# Refining a minibinder against ribonuclease VapC

The target is ribonuclease VapC from Methylocystis heyeri.

Target sequence: MLTPFVVDASFAASWFLPDEANPATTALGRQAAREPPLMPSLFLHEMRSLFVMAARRGRGSKDDMLQQLDVVEKLYGKHAGSGDGLAIARLAFKHNLTSYDATYLALALDHEAPLATLDKALAAAAKAEGVTVLGPLGAS

Starting minibinder: SEARDIIEDFLEKSKDVDKEEFKRRVKAVFKYLKEKNLFEDEDEEYRLKLLVSIYKNAYIAAQ

Modelled complex:
Amino acid sequence: MLTPFVVDASFAASWFLPDEANPATTALGRQAAREPPLMPSLFLHEMRSLFVMAARRGRGSKDDMLQQLDVVEKLYGKHAGSGDGLAIARLAFKHNLTSYDATYLALALDHEAPLATLDKALAAAAKAEGVTVLGPLGAS
Amino acid sequence: SEARDIIEDFLEKSKDVDKEEFKRRVKAVFKYLKEKNLFEDEDEEYRLKLLVSIYKNAYIAAQ
Repeated sequence: MLTPFVVDASFAASWFLPDEANPATTALGRQAAREPPLMPSLFLHEMRSLFVMAARRGRGSKDDMLQQLDVVEKLYGKHAGSGDGLAIARLAFKHNLTSYDATYLALALDHEAPLATLDKALAAAAKAEGVTVLGPLGAS
Repeated sequence: SEARDIIEDFLEKSKDVDKEEFKRRVKAVFKYLKEKNLFEDEDEEYRLKLLVSIYKNAYIAAQ
């Protein structure tokens, strides 16, 4: 009976990066370890950049970051999609979002799924569209 | 699954270990699970690695 949720890179980063650890995201991380959440292909590009830059900035070793990226690629590499570009752009204009954030919102709307994000602008836009926000930003 | 039960027990028993010992034990338990073919499917190995990563980030990394 679990409904899949859309996860963005900000929320997923709290699962992997020690300086972004957030107890309010742990339960959804355990759920993601049982059933894969939804994400667009953009998520993989963002996670790749996140881990490379974390290693370069000394937030962990190259080997540690590569091991964590391998997990992300193996679990989520085949579930990615790109979305409808015009629908994404319209949401970005409507809510004054980046096209990256609007991609996540569009996916949540398309699947009638809740959205897990730590990005305040994306969370506010999701609430305005009637999308349930999971995690610490959902309580407000 | 049997692999998930083993990982959950492993995590419960690892509360008091330092970061380097935790890393050694993780490598050993996954080697064991793979050698014994205890994963339900190909993805389960990686789902359990995610679970370990979440535990490490929540409880071990702060040491």

All structures and binding outcomes described here come from computation, and none has been measured.

## 1. R4K

The R4K mutation leaves predicted affinity about the same. Arg4, on the binder's first helix, rests against target Arg34, placing like charges close together. Lys4 makes no lasting contact with the target. Losing the packing may offset the relief from repulsion, or neither may matter much. The starting design remains the current lead.

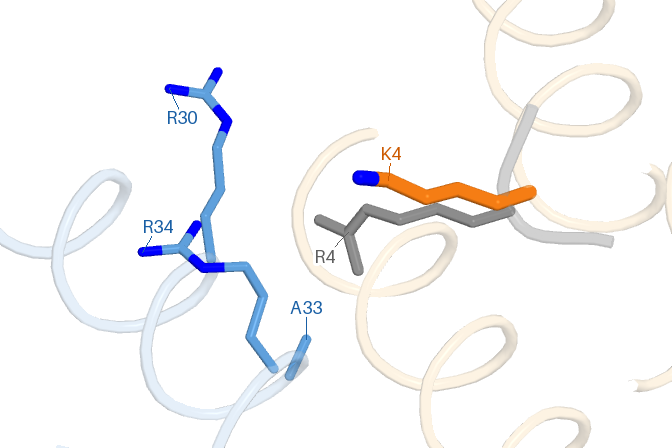
Close-up of R4K near target Arg30, Ala33 and Arg34, with the old side chain in gray, the new one in orange and target residues in blue. Each close-up shows one of several predicted models, with close polar atoms joined by dashes; the text follows the consensus of the predictions, so the two can differ.

## 2. D43E + I60V

With D43E + I60V, the predicted effect is neutral. Both positions lie on the binder's third helix. Asp43 only grazes target Lys74 and Leu75, and the longer Glu43 only grazes Leu75. Neither isoleucine nor valine at 60 consistently reaches the target. These conservative changes have little contact to disturb, and neither is kept.

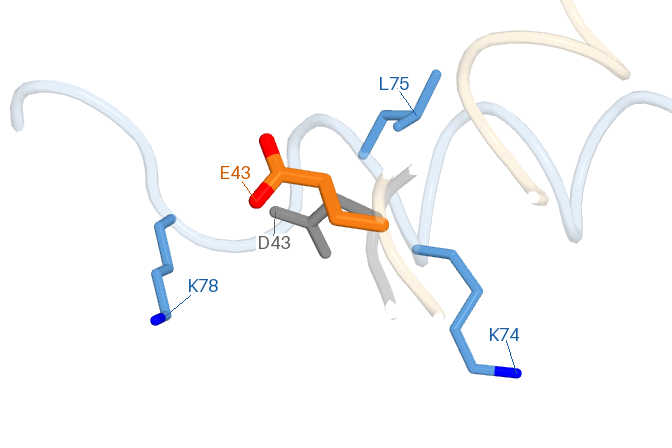
D43E beside target Lys74, Leu75 and Lys78.

## 3. L11I + K56Y

This candidate, L11I + K56Y, ranks level with the current lead in predicted binding. Binder position 11, on the first helix, stays out of the interface with either side chain. On the third helix, Lys56 has no regular partner on the target, and the tyrosine replacing it merely brushes Pro18. Such a light touch seems to add little, and the lead stands.

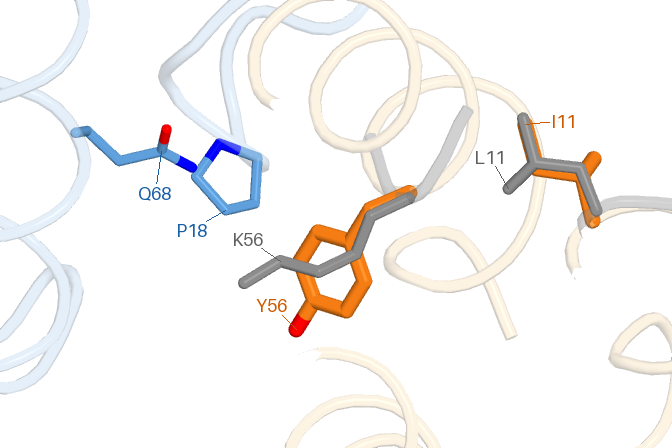
K56Y and L11I, shown with target Pro18 and Gln68.

## 4. S53R

S53R is expected to enhance affinity. Ser53, on the binder's third helix, simply sits against target Phe16. Arginine preserves that contact, hydrogen bonds to the Phe16 backbone, lies along Gln68 and forms a salt bridge with Asp64. Binder Lys23 gives up its own bridge to Asp64, and binder Leu50 loses touch with Ala32.

Arginine probably suits this site because its long stem can pack while its charged tip reaches both an acid and the backbone. This candidate becomes the current lead.

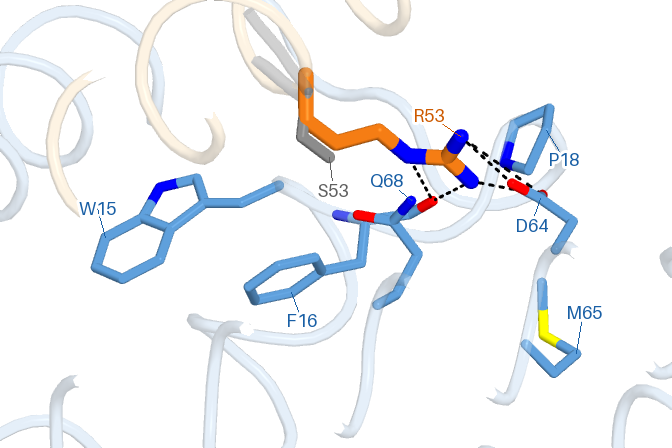
S53R among target Trp15, Phe16, Asp64 and Gln68.

## 5. R53N

Predicted affinity is lower with R53N. The short, neutral asparagine hydrogen bonds to target Gln68 but loses arginine's packing, backbone bond and salt bridge. Nearby, binder Asn57 trades its bonds to the backbone of target Ser14 and Leu17 for a bond to that of Trp15. Binder Lys23 regains Asp64, which apparently does not make up the loss. Arg53 stays.

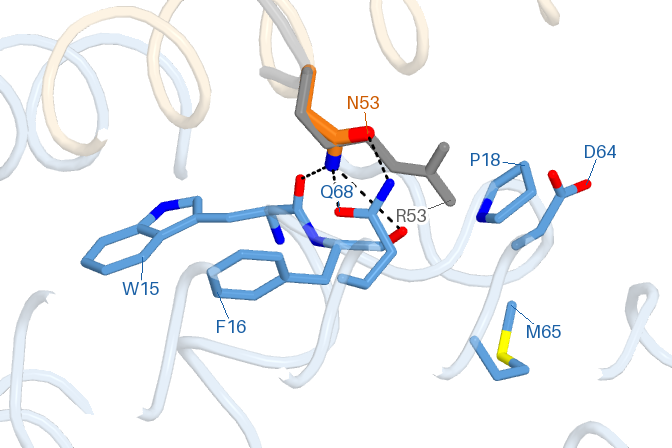
R53N with target Trp15, Phe16, Asp64 and Gln68.

## 6. Y46F

Y46F makes no appreciable difference to predicted affinity. On the binder's third helix, phenylalanine covers target Val71, Lys74 and Leu75 just as tyrosine does. This suggests that the ring supplies the useful contact and the hydroxyl is dispensable in this design. The current lead keeps Tyr46.

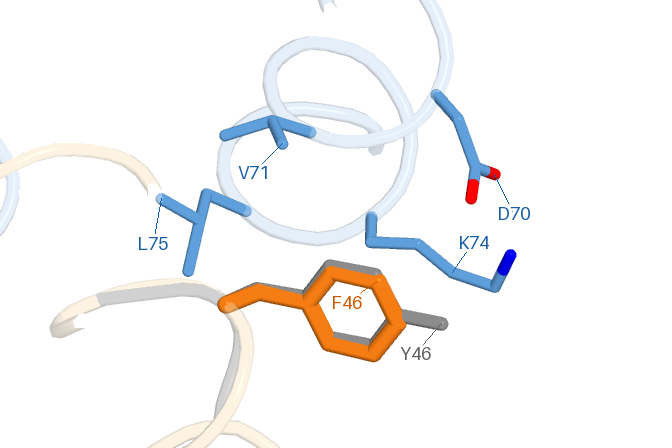
Y46F next to target Asp70, Val71, Lys74 and Leu75.

## 7. R53S + N57V

The R53S + N57V candidate is predicted to bind about as well as the current lead. Binder Ser53 loses the salt bridge to target Asp64, though it touches Phe16 and hydrogen bonds to Gln68 and the Trp15 backbone. Val57, a helical turn away, cannot make asparagine's backbone bonds and instead nestles against target Trp15, Phe16, Leu17, Pro18 and Ala21.

Since serine ranks below arginine when position 53 alone differs, valine's nonpolar contacts plausibly compensate. Neither mutation is carried forward.

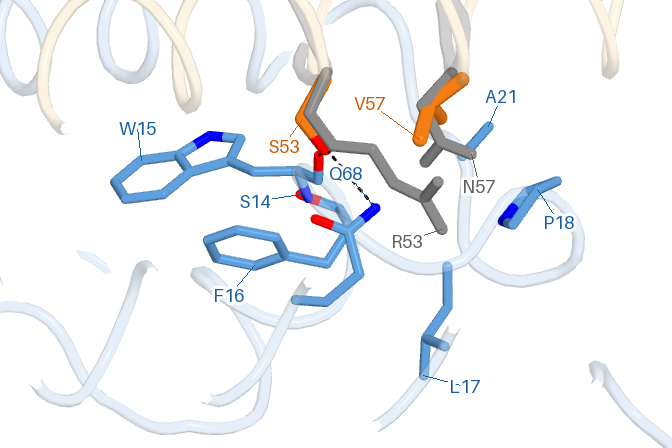
N57V and R53S alongside target Ser14, Trp15, Phe16, Leu17, Pro18, Ala21 and Gln68.

## 8. L51F + R53K

Together, L51F + R53K are expected to reduce affinity. Leu51, on the binder's third helix, fits against target Arg30 and Ala33, whereas the bulkier phenylalanine only skims them. Lys53 retains the positive charge and the packing on target Phe16 and Gln68, yet makes neither the Asp64 salt bridge nor the backbone bond. Binder Asn57 also shifts its bonding to the Trp15 backbone. Either mutation could be responsible, and both are dropped.

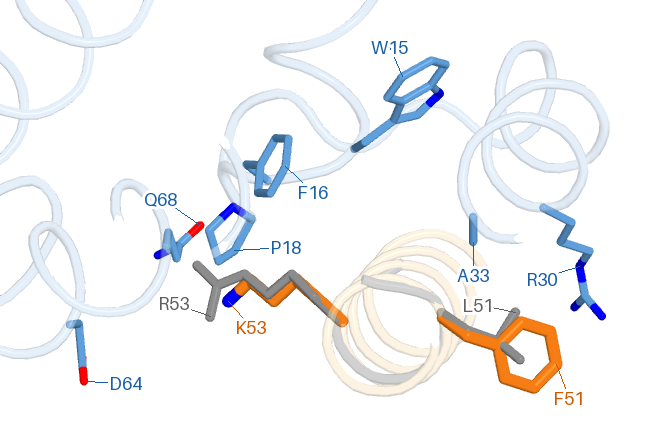
R53K and L51F with target Phe16, Arg30, Ala33, Asp64 and Gln68.

## 9. K49F

K49F ranks worse for predicted binding. Lys49, on the binder's third helix, lies against target Val71, while phenylalanine makes only glancing contact with Val71 and Gln67. Binder Asn57 also loses its bond to the Ser14 backbone and its packing on Trp15, bonding to the Trp15 backbone instead. A flexible chain may settle here more easily than a rigid ring, so greater hydrophobicity need not mean better packing. Lys49 is retained.

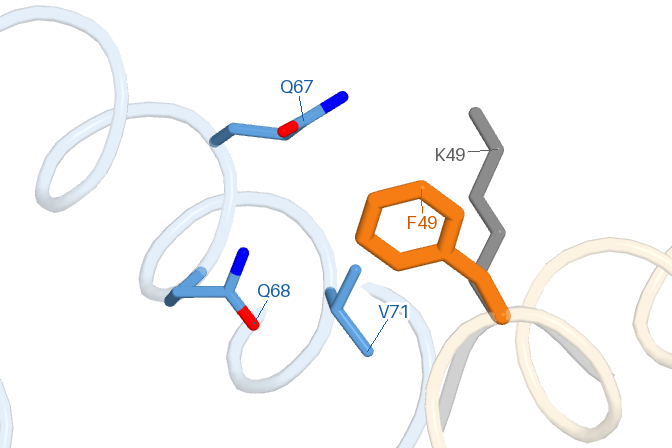
K49F near target Gln67, Gln68 and Val71.

## 10. Y46M + R53Y

The predicted effect of Y46M + R53Y is negative. Binder Met46 touches the same target residues as the tyrosine it replaces. Tyr53 packs against target Phe16, Gln68 and Val71 but lacks arginine's salt bridge and backbone bond, and binder Ile54 slips away from Thr26. The missing polar contacts are a likely cause, although methionine's share cannot be separated. The current lead is unchanged.

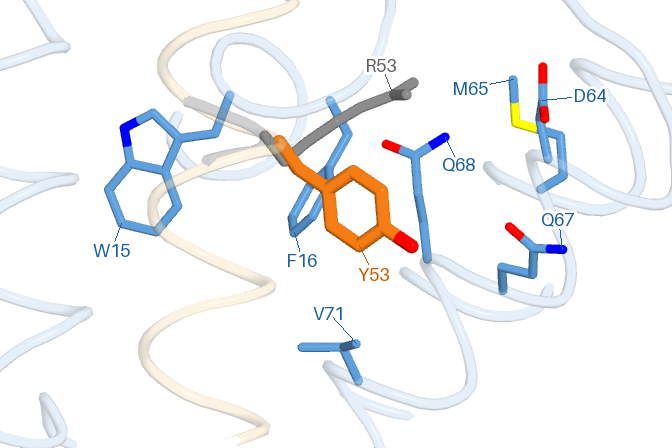
R53Y surrounded by target Phe16, Asp64, Gln68 and Val71.

## 11. L50Y + N57Q

The candidate carrying L50Y + N57Q is predicted to bind worse. Leu50, on the binder's third helix, occupies a nonpolar patch formed by target Phe16, Ala33 and Leu75. Tyrosine extends this to Trp15, Gly29 and Ala32 and hydrogen bonds to the Gly29 backbone. Binder Gln57 reproduces asparagine's contacts.

Other contacts appear, including a bond from binder Tyr46 to target Asp70, but binder Arg47, Lys49 and Leu51 lose their hold on Ala33, Val71 and Arg30, respectively. The larger ring may unsettle the helix's fit, though the contacts do not clearly explain the result. Both mutations are discarded.

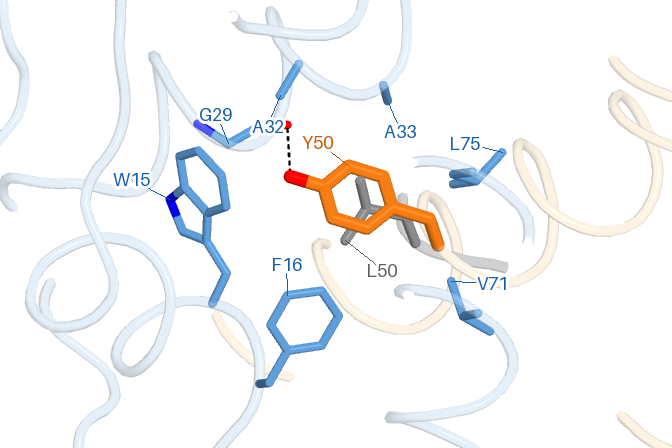
L50Y amid target Trp15, Phe16, Gly29, Ala32, Ala33 and Leu75.

## 12. L50K

With L50K, predicted affinity is far lower. The candidate has no reliably modelled binding position, so lysine's contacts cannot be described. Binder Leu50 sits against target Phe16, Ala33 and Leu75, and burying a charge among such nonpolar side chains would probably be costly. The current lead keeps its leucine.

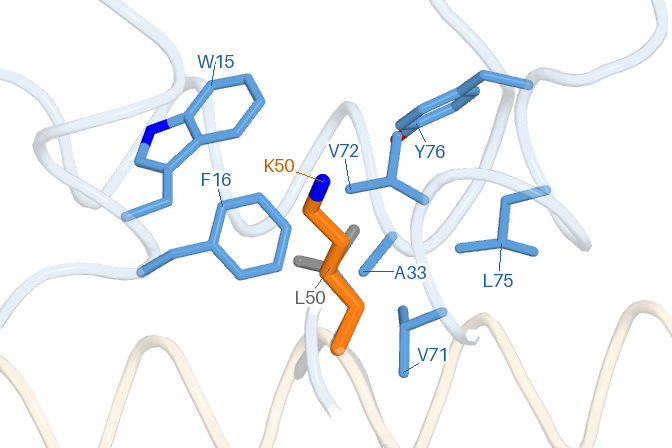
L50K laid onto the earlier design's pose, with target Phe16, Ala33, Val71 and Leu75.

## 13. R4W + I54V

For R4W + I54V, predicted affinity is higher. Binder Trp4 removes the like-charge pairing with target Arg34 and rests on both Arg34 and Ala33. On the third helix, the smaller Val54 preserves isoleucine's contacts with target Trp15, Thr26 and Gly29. Binder Tyr46 also gains packing and a hydrogen bond with Asp70, and Leu50 recovers Ala32.

Packing without repulsion could explain why tryptophan would help where lysine does not, but valine may equally let the helix seat better. Neither is tested alone, and both enter the current lead.

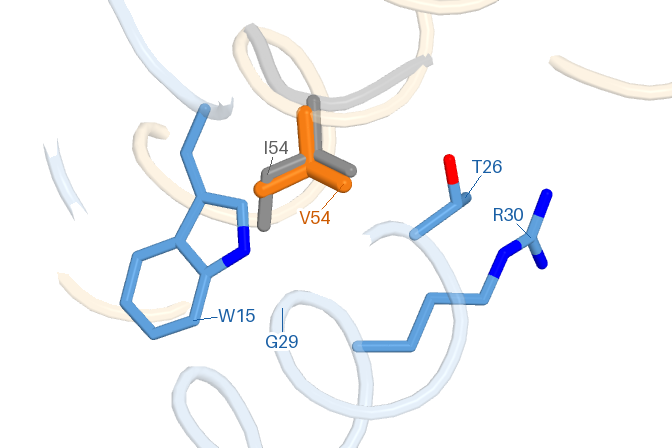
I54V facing target Trp15, Thr26, Gly29 and Arg30.

## 14. R47P

R47P is expected to reduce affinity. Arg47, on the binder's third helix, leans on target Ala33 and Leu75, and proline retains only Leu75. Proline also lacks the backbone hydrogen used in helical bonding, so it may distort the helix carrying most of the interface. The mutation is not adopted.

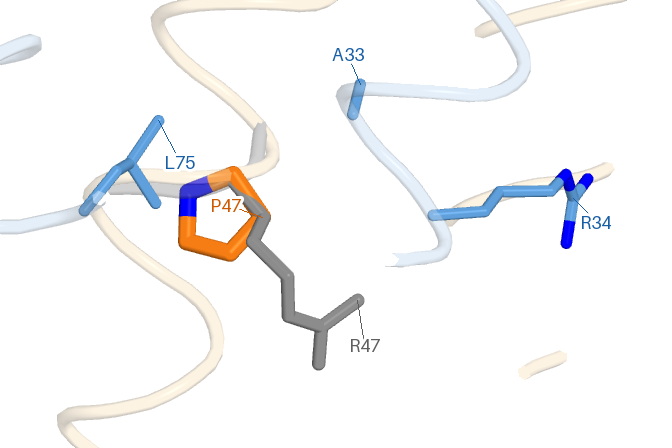
R47P close to target Ala33, Arg34 and Leu75.

## 15. Y55I

The Y55I candidate is predicted to bind better. Tyr55, on the binder's third helix, scarcely meets target Arg30, whereas isoleucine packs against it. The compact, branched side chain probably fits the nonpolar stem of that arginine more closely. Elsewhere, binder Arg53 gains a hydrogen bond to target Gln68, Ile60 reaches Pro18, and Asn57 exchanges contact with Phe16 for Ala21. Ile55 joins the current lead.

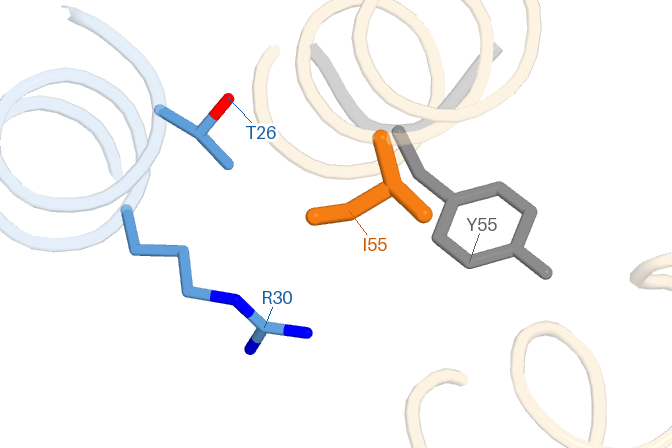
Y55I beside target Thr26 and Arg30.

## 16. L50A

L50A has a negative predicted effect on binding. Binder Leu50 spans target Phe16, Ala32, Ala33 and Leu75, but alanine reaches only Ala33. Binder Arg47 picks up Leu75, while Trp4 loses Ala33. Alanine presumably leaves the patch underfilled. Taken with the lysine and tyrosine candidates, this points to a preference for a medium-sized nonpolar side chain, and Leu50 stays.

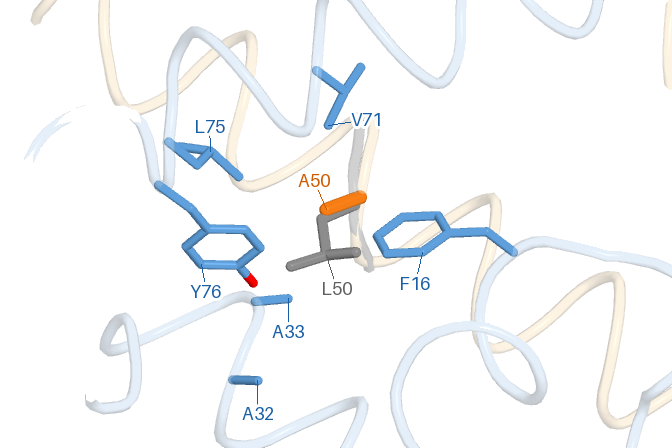
L50A with target Phe16, Ala32, Ala33 and Leu75.

## 17. R47Q

Predicted affinity is essentially unchanged by R47Q. Binder Gln47 maintains arginine's contact with target Ala33 and adds a hydrogen bond to the Arg34 backbone, while binder Leu50 exchanges Ala32 for Tyr76. The new bond brings no evident gain. Positive charge seems unnecessary here, which fits the idea that proline's penalty comes from its shape or backbone. The current lead retains Arg47.

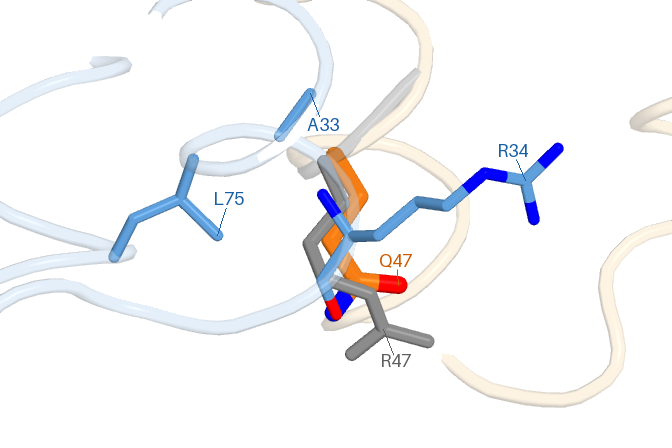
R47Q near target Ala33, Arg34 and Leu75.

## The final design

The best design overall carries R4W + S53R + I54V + Y55I. It is predicted to bind far better than the starting minibinder, and its interface is modelled with confidence.

Final sequence: SEAWDIIEDFLEKSKDVDKEEFKRRVKAVFKYLKEKNLFEDEDEEYRLKLLVRVIKNAYIAAQ

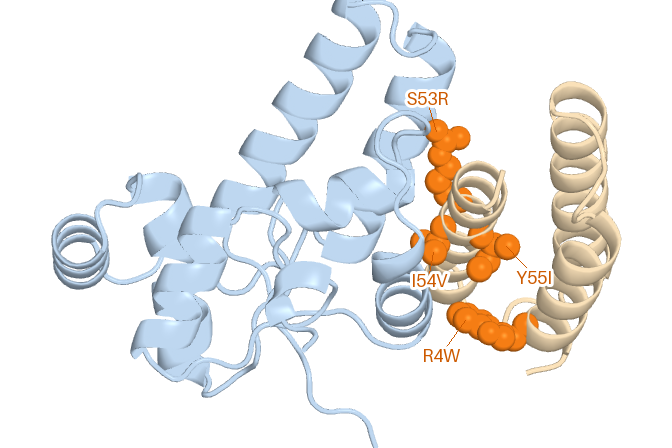
The whole final complex, with the target in pale blue, the binder in pale orange and side chains that differ from the start as orange spheres.

## What VapC wants from a binder

The predictions favor an interface carried mainly by the binder's third helix. At position 50, they prefer leucine against target Phe16, Ala32, Ala33 and Leu75. At 53, they prefer arginine, which combines packing with bonds to target Asp64, Gln68 and the Phe16 backbone. Isoleucine at 55 suits target Arg30. Tryptophan at 4, against Ala33 and Arg34, and valine at 54, against Trp15, Thr26 and Gly29, are favored as a pair.

Other binder positions allow some choice. Tyrosine or phenylalanine at 46 covers target Val71, Lys74 and Leu75, and arginine or glutamine serves at 47. Position 57 can bond to the target backbone through asparagine or, at least alongside Ser53, pack through valine.

The predictions argue most strongly against lysine at 50. They also disfavor alanine there, proline at 47, phenylalanine at 49, and a lone change to serine or asparagine at 53. Tyrosine at 50, phenylalanine at 51, and lysine or tyrosine at 53 are suspect, though each appears only with another mutation. Overall, the predictions favor side chains that fit closely and leave their neighbors' contacts intact.